# Mutations in an antibody Fv against a BrnT family toxin

The target is a bacterial BrnT family toxin: MKFAWDEEKNATNMQKHGFDFADGEDLFDGQSPFLVAADEDDDHGEDRWRGIGVIQGRVVVAVFTEREPDIIRFISLRKANQQERRAYEEAIKDELGPH

The starting Fv, with its heavy and light chains each numbered sequentially, is: VH: EVQLVESGGGLVQPGRSLRLSCTASGFTDNYSDTDWVRQAPGKGLEWVAEIEYSSYAYHTEYAESVKGRFTISRDDSKSIVYLQMNSLRTEDTALYYCTRDGDEKDSDDVTFYMDVWGKGTTVTVSS VL: DIQMTQSPSSVSASVGDRVTITCRASQSINGYLNWYQQKPGKAPKLLIYKADTLQSGVPSRFSGSGSGTDFTLTISSLQPEDFASYFCQQGRPNTVTFGGGTKVEME

In silico complex, binder last:
Amino acid sequence: MKFAWDEEKNATNMQKHGFDFADGEDLFDGQSPFLVAADEDDDHGEDRWRGIGVIQGRVVVAVFTEREPDIIRFISLRKANQQERRAYEEAIKDELGPH
Amino acid sequence: EVQLVESGGGLVQPGRSLRLSCTASGFTDNYSDTDWVRQAPGKGLEWVAEIEYSSYAYHTEYAESVKGRFTISRDDSKSIVYLQMNSLRTEDTALYYCTRDGDEKDSDDVTFYMDVWGKGTTVTVSS
Amino acid sequence: DIQMTQSPSSVSASVGDRVTITCRASQSINGYLNWYQQKPGKAPKLLIYKADTLQSGVPSRFSGSGSGTDFTLTISSLQPEDFASYFCQQGRPNTVTFGGGTKVEME
Repeated sequence: MKFAWDEEKNATNMQKHGFDFADGEDLFDGQSPFLVAADEDDDHGEDRWRGIGVIQGRVVVAVFTEREPDIIRFISLRKANQQERRAYEEAIKDELGPH
Repeated sequence: EVQLVESGGGLVQPGRSLRLSCTASGFTDNYSDTDWVRQAPGKGLEWVAEIEYSSYAYHTEYAESVKGRFTISRDDSKSIVYLQMNSLRTEDTALYYCTRDGDEKDSDDVTFYMDVWGKGTTVTVSS
Repeated sequence: DIQMTQSPSSVSASVGDRVTITCRASQSINGYLNWYQQKPGKAPKLLIYKADTLQSGVPSRFSGSGSGTDFTLTISSLQPEDFASYFCQQGRPNTVTFGGGTKVEME
């Protein structure tokens, strides 16, 4: 799996949100649950994906597209808000199952 | 009603340690981040430290003025956040507030603001 | 670190006056600026977040504006309960900086 981004967007994202898109690669390493859905705020709703997962102990939200079969292109990466963190924690209870 | 209550302040000599506690009540969950903000007598506000919630680890950040001397931690089973203050200096003398952040709902722009404040606990570092 | 320069450090005003307080960031913080009010012996209270959004319960005589590096808090008609100190705070992730404060006091 390969990763790509616009370097000007990455610079803006680092100044605005404090995350380098390169850190977003950790969302795809299989070490923690990464929950992905279509980004329904677009006119077509199917061009972009929105994922929630963990980077270095922090719950984050990534917006990205898939280019070619194996290229992930980051659009934004930010800390999750309280509602998003709550939704993530509730969802991963079912993923982990009973003790 | 959500409330934050600080405790553990006091008078100590330079080089000594204190541990502050911030007890939360009335919250429905523990997903909020918690900060410490201090105010020296007659002075402005200075951010000290933050601890973020996560199921995997608690991310922490510190002001440069306290890094290496102060440690923030939390015990979510008790709804308490701690500030361990080591190697105290006279310039650490202040009223210490704990705060909880507010979150913008349904927004791609998460901004950091402090919408719940405690009353503070006083730390005096003096010979 | 982003430095926040707040001015004036104090202002003497009368009830009914229009009061303007400014805050300048050392680099662009977009619109991630918050304003707090602090009365003597009390904890700070959030007034405005994201430069121009009033917190619930804050009177409409308070308003905020600005973007980038230059921000303004305005009290359109000062009331007796508005004599207090006011602080700006940049709300970017990973760093938090307050302005030096502005004391609004009765003339």

Every structure and outcome here is a model's prediction about the interface, not a laboratory measurement.

## Heavy Y53H, heavy S107D and light N94Q

The variant combining heavy Y53H, heavy S107D and light N94Q is predicted to bind far more weakly than the starting sequence, which remains the parent. Beforehand, heavy Y53 rests against target E89, heavy S107 grazes target N81, and light N94 hydrogen-bonds to target R58. The variant cannot be placed reliably on the toxin, so its contacts offer no explanation.

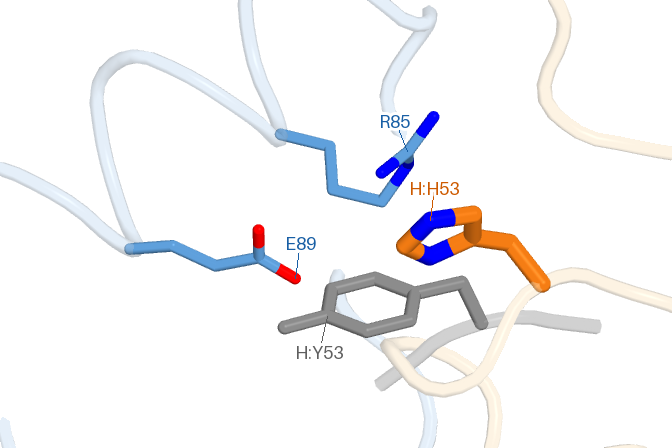
Heavy Y53H near target R85 and E89, with the old side chain gray, the new one orange and target residues blue. In every panel, a dashed line is a polar contact in that particular model; the discussion ignores those that don't recur across predictions.

## Heavy A57S and D103S

Together, heavy A57S and D103S are expected to enhance affinity, and both enter the parent sequence. Heavy residue 57 only brushes target G57 in either form. Heavy D103 lies against target N81 and Q82 and hydrogen-bonds to the Q82 backbone, whereas serine hydrogen-bonds to N81. A small hydroxyl may suit that amide better, although this variant does not separate the mutations.

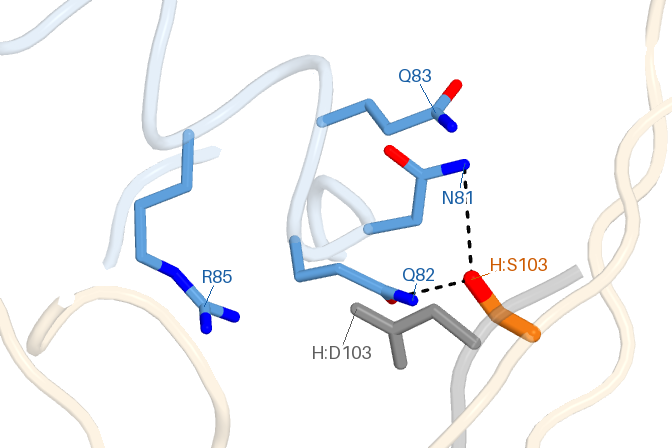
Heavy D103S beside target N81, Q82, Q83 and R85.

## Heavy S32A, heavy Y58T and light N30Y

Heavy S32A, heavy Y58T and light N30Y are jointly predicted to boost binding and are carried forward. Where light N30 skims target Q15 and K16, tyrosine lies across T12, Q15 and K16 and hydrogen-bonds to Q15. Heavy A32 settles more closely against target Q82, and heavy T58 gains marginal contact with target G57. The tyrosine's broad ring and polar tip plausibly contribute, but the credit belongs to the set.

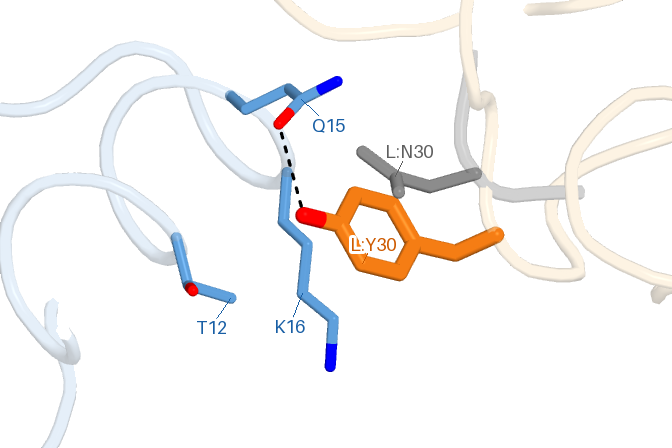
Light N30Y with target T12, Q15 and K16.

## Light R92S and P93V

With light R92S and P93V, the Fv is much less likely to bind, by the model, and neither mutation is kept. Light R92 leans on target Q15 and hydrogen-bonds to its backbone, while light P93 fits against target H17 and G18. Their replacements make only glancing contacts, suggesting a need for arginine's reach, proline's rigidity or both.

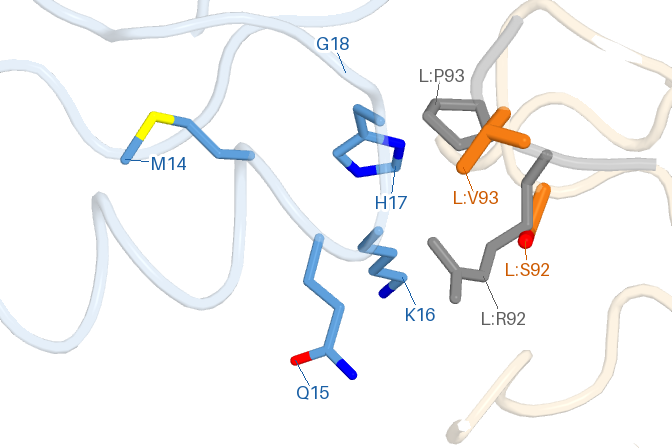
Light R92S and P93V beside target residues M14 through G18.

## Heavy S103D

The reversion heavy S103D is expected to reduce affinity, so serine stays. Aspartate rests against target Q82 and gives up the hydrogen bond to N81. Neighboring heavy residues gain backbone hydrogen bonds, but heavy K105 loses its salt bridge to target E84. Made alone, this mutation supports a preference for a small, neutral partner beside target N81.

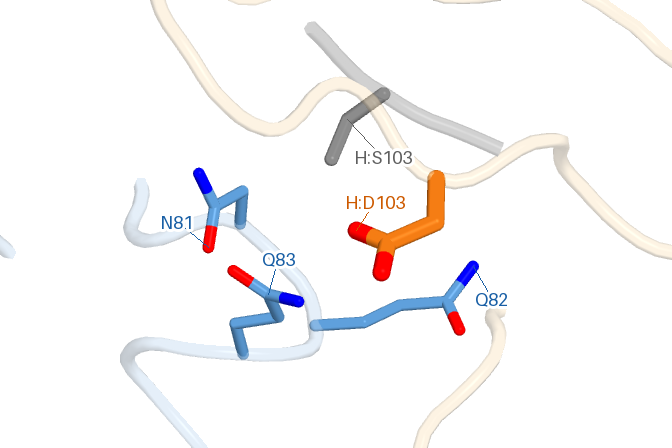
Heavy S103D near target N81, Q82 and Q83.

## Heavy S54R and light P93T

Pairing heavy S54R with light P93T is predicted to diminish binding sharply, and the parent sequence stands. Heavy S54 lightly touches target V59 and E89, and light P93 sits against target H17 and G18. No dependable pose emerges for the variant. Arginine might be unwelcome near target R58 and R85, or the proline might be missed, but both ideas are conjecture.

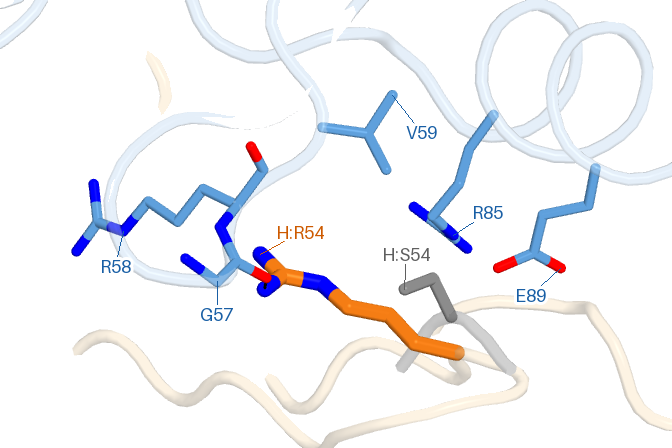
Heavy S54R with target G57, R58, V59, R85 and E89.

## Heavy Y31S and E52M

Heavy Y31S and E52M yield a variant predicted to bind much more weakly, which is set aside. In the parent sequence, heavy Y31 spans target Q82, R85, R86 and E89, and heavy E52 forms salt bridges with target R58 and K79. The variant's placement is uncertain. It removes both a broad ring and a complementary charge, and either loss could matter.

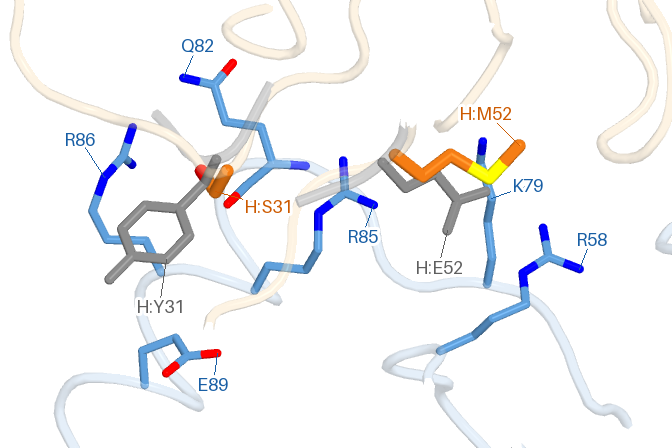
Heavy Y31S and E52M overlaid on the parent pose, with target R58, K79, Q82, R85, R86 and E89.

## Heavy K105S

With heavy K105S, the Fv is predicted to bind more tightly and becomes the parent sequence. Lysine forms a salt bridge with target E84 but also brings its positive charge near target R50 and R78. Serine hydrogen-bonds to target N81 and E84, and nearby heavy D106 and S107 gain backbone hydrogen bonds to target R78. Relief from repulsion and a better-seated loop appear to outweigh the lost salt bridges, including that between heavy D108 and target R50.

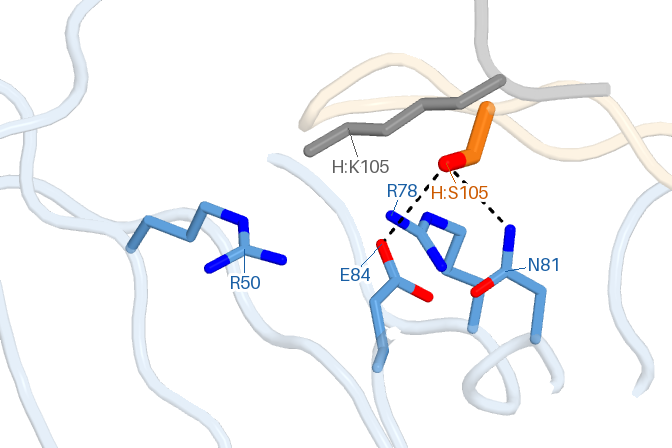
Heavy K105S among target R50, R78, N81 and E84.

## Heavy D108W

Heavy D108W is expected to reduce affinity greatly and is not retained. Aspartate pairs with target R48, though it lies near the similarly charged target D39. Tryptophan instead lies against target S76 and R78, while heavy S103 and S105 lose their hydrogen bonds to the toxin. Accommodating the large indole probably disturbs the rest of the loop.

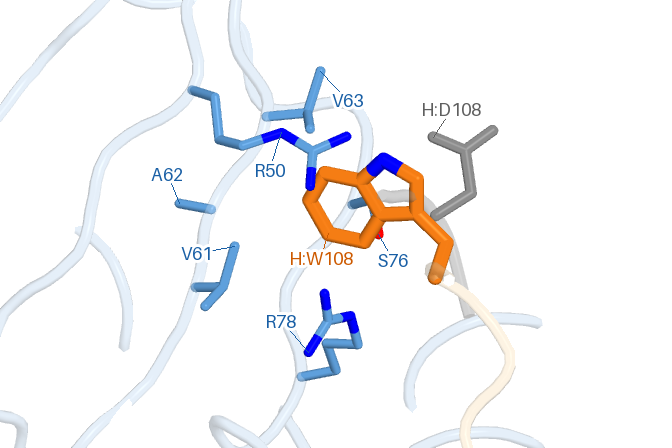
Heavy D108W near target R50, V63, S76 and R78, with the parent overlaid on the variant's pose.

## Heavy D108S

Heavy D108S leaves predicted affinity essentially unchanged, and the parent sequence keeps aspartate. Serine gives up the salt bridge to target R48, removes the like charge near target D39 and makes a backbone hydrogen bond to target H17. These effects may cancel, suggesting that the charge here is dispensable.

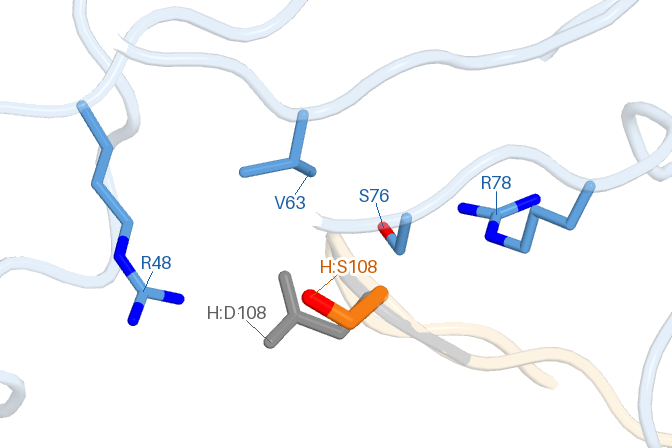
Heavy D108S with target R48, V63, S76 and R78.

## Heavy S57N

The heavy S57N variant is about as likely to bind as the parent sequence, by the model, and is not adopted. Serine grazes target G57 and R58, while asparagine sits more fully against G57. Elsewhere, light R92 loses its hydrogen bond to the backbone of target K16. The closer contact seems to bring no net benefit.

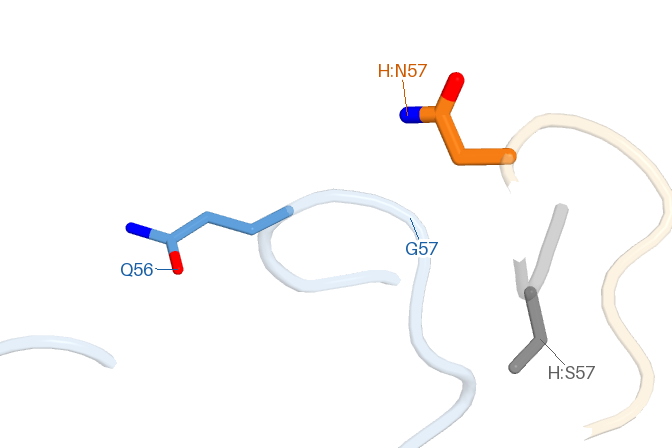
Heavy S57N beside target Q56 and G57, with the parent overlaid on the variant's pose.

## Heavy D29L

After heavy D29L, predicted binding holds roughly steady, and aspartate remains. The salt bridge to target R86 disappears, and leucine finds no lasting contact. Meanwhile, heavy E52 gains a salt bridge to target R85. Either the original pairing contributes little or nearby adjustments compensate.

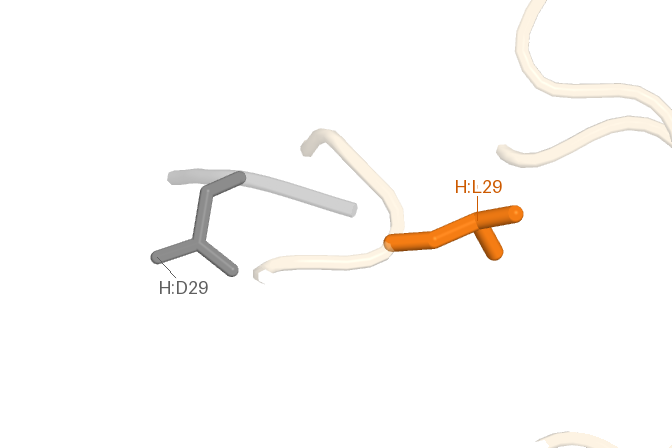
Heavy D29L, with the parent overlaid on the variant's pose and no target residue close enough to draw.

## Heavy D29F, S103D and D108Y

Combining heavy D29F, S103D and D108Y is predicted to diminish binding, so none is kept. Heavy F29 loses the pairing with target R86, and heavy D103 hydrogen-bonds to target Q82 instead of N81. Heavy Y108 trades a salt bridge for hydrogen bonds to target D39 and R48 and contact with V63 and I75. Since heavy S103D is unfavorable alone, the aromatic residues need not be responsible.

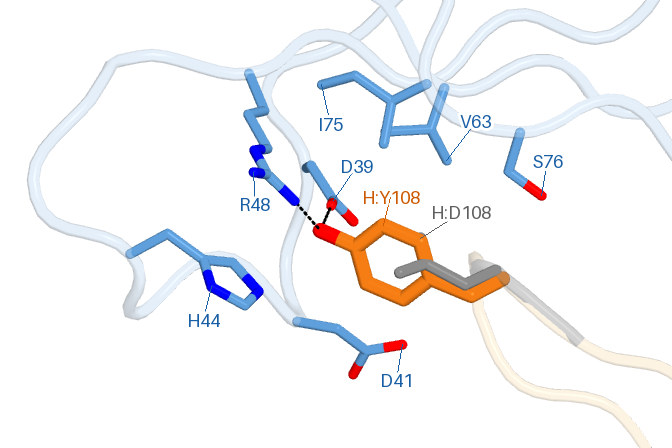
Heavy D108Y among target D39, D41, R48, V63, I75 and S76.

## Heavy S103N, S107L and V110Q

Heavy S103N, S107L and V110Q make binding far less likely, by the model, and are left out. Heavy N103 still touches target N81 but lacks serine's hydrogen bond. Heavy L107 forfeits hydrogen bonds to target D39, D41 and R78. Heavy Q110 preserves contact with target R78 and adds a hydrogen bond to the K79 backbone. Losing the serines' polar contacts is a plausible cause, though no mutation is isolated.

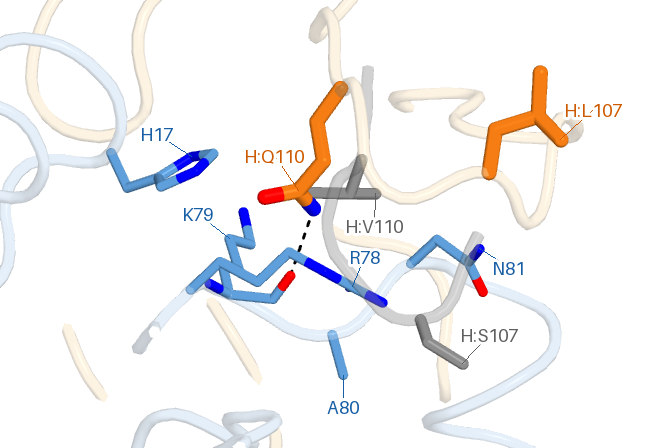
Heavy S107L and V110Q near target H17, R78, K79 and N81, with the parent overlaid on the variant's pose.

## Heavy F112S

Heavy F112S is expected to reduce affinity severely, so phenylalanine stays. Its ring lies against target K79 and N81, whereas serine makes no persistent contact. Heavy S103 and S105 also lose their hydrogen bonds to the toxin, despite new salt bridges elsewhere. The ring likely both covers target surface and braces the loop.

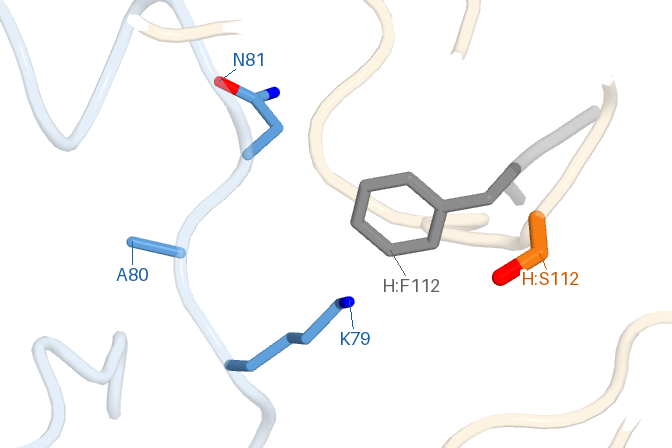
Heavy F112S beside target K79, A80 and N81.

## The resulting Fv

The best design carries heavy S32A, A57S, Y58T, D103S and K105S with light N30Y, and is predicted to bind far more tightly than the starting Fv.

Its sequence is: VH: EVQLVESGGGLVQPGRSLRLSCTASGFTDNYADTDWVRQAPGKGLEWVAEIEYSSYSTHTEYAESVKGRFTISRDDSKSIVYLQMNSLRTEDTALYYCTRDGSESDSDDVTFYMDVWGKGTTVTVSS VL: DIQMTQSPSSVSASVGDRVTITCRASQSIYGYLNWYQQKPGKAPKLLIYKADTLQSGVPSRFSGSGSGTDFTLTISSLQPEDFASYFCQQGRPNTVTFGGGTKVEME

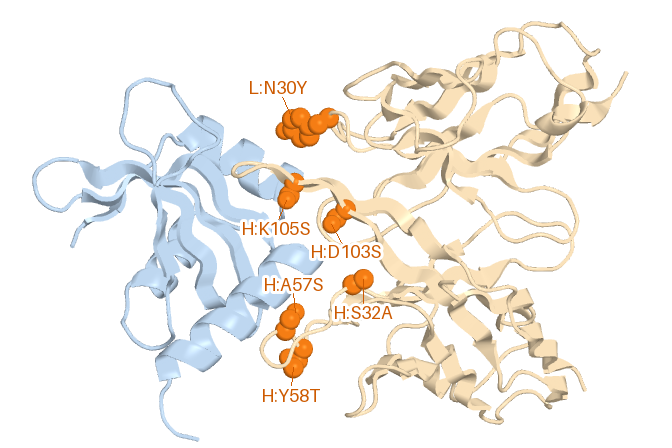
The whole final complex, with the target pale blue, the Fv pale orange and side chains that differ from the start as orange spheres.

## What the toxin asks of a binder

The predictions favor acidic side chains at heavy 33, 50 and 52, facing the basic patch of target R58, K79 and R85. Aromatic residues supply broad contact: heavy Y31 along target Q82 to E89, heavy Y56 against target V54, Y88 and I92, and heavy F112 over target K79 and N81. Of these, only heavy F112 is tested alone. Light Y30, R92 and P93 cover target T12 to G18, with support from combined mutations.

In heavy CDR3, the model prefers small, neutral hydrogen-bonding residues at 103 and 105, facing target N81 and E84. Heavy S107 appears to serve similarly beside target D39 and D41. Heavy 29, 57 and 108 tolerate leucine, asparagine and serine, respectively.

The predictions argue against aspartate at heavy 103, lysine at heavy 105, tryptophan at heavy 108 and replacing the heavy F112 ring with serine. Added contacts seem to be a poor trade when they cost this loop its hydrogen bonds around target N81.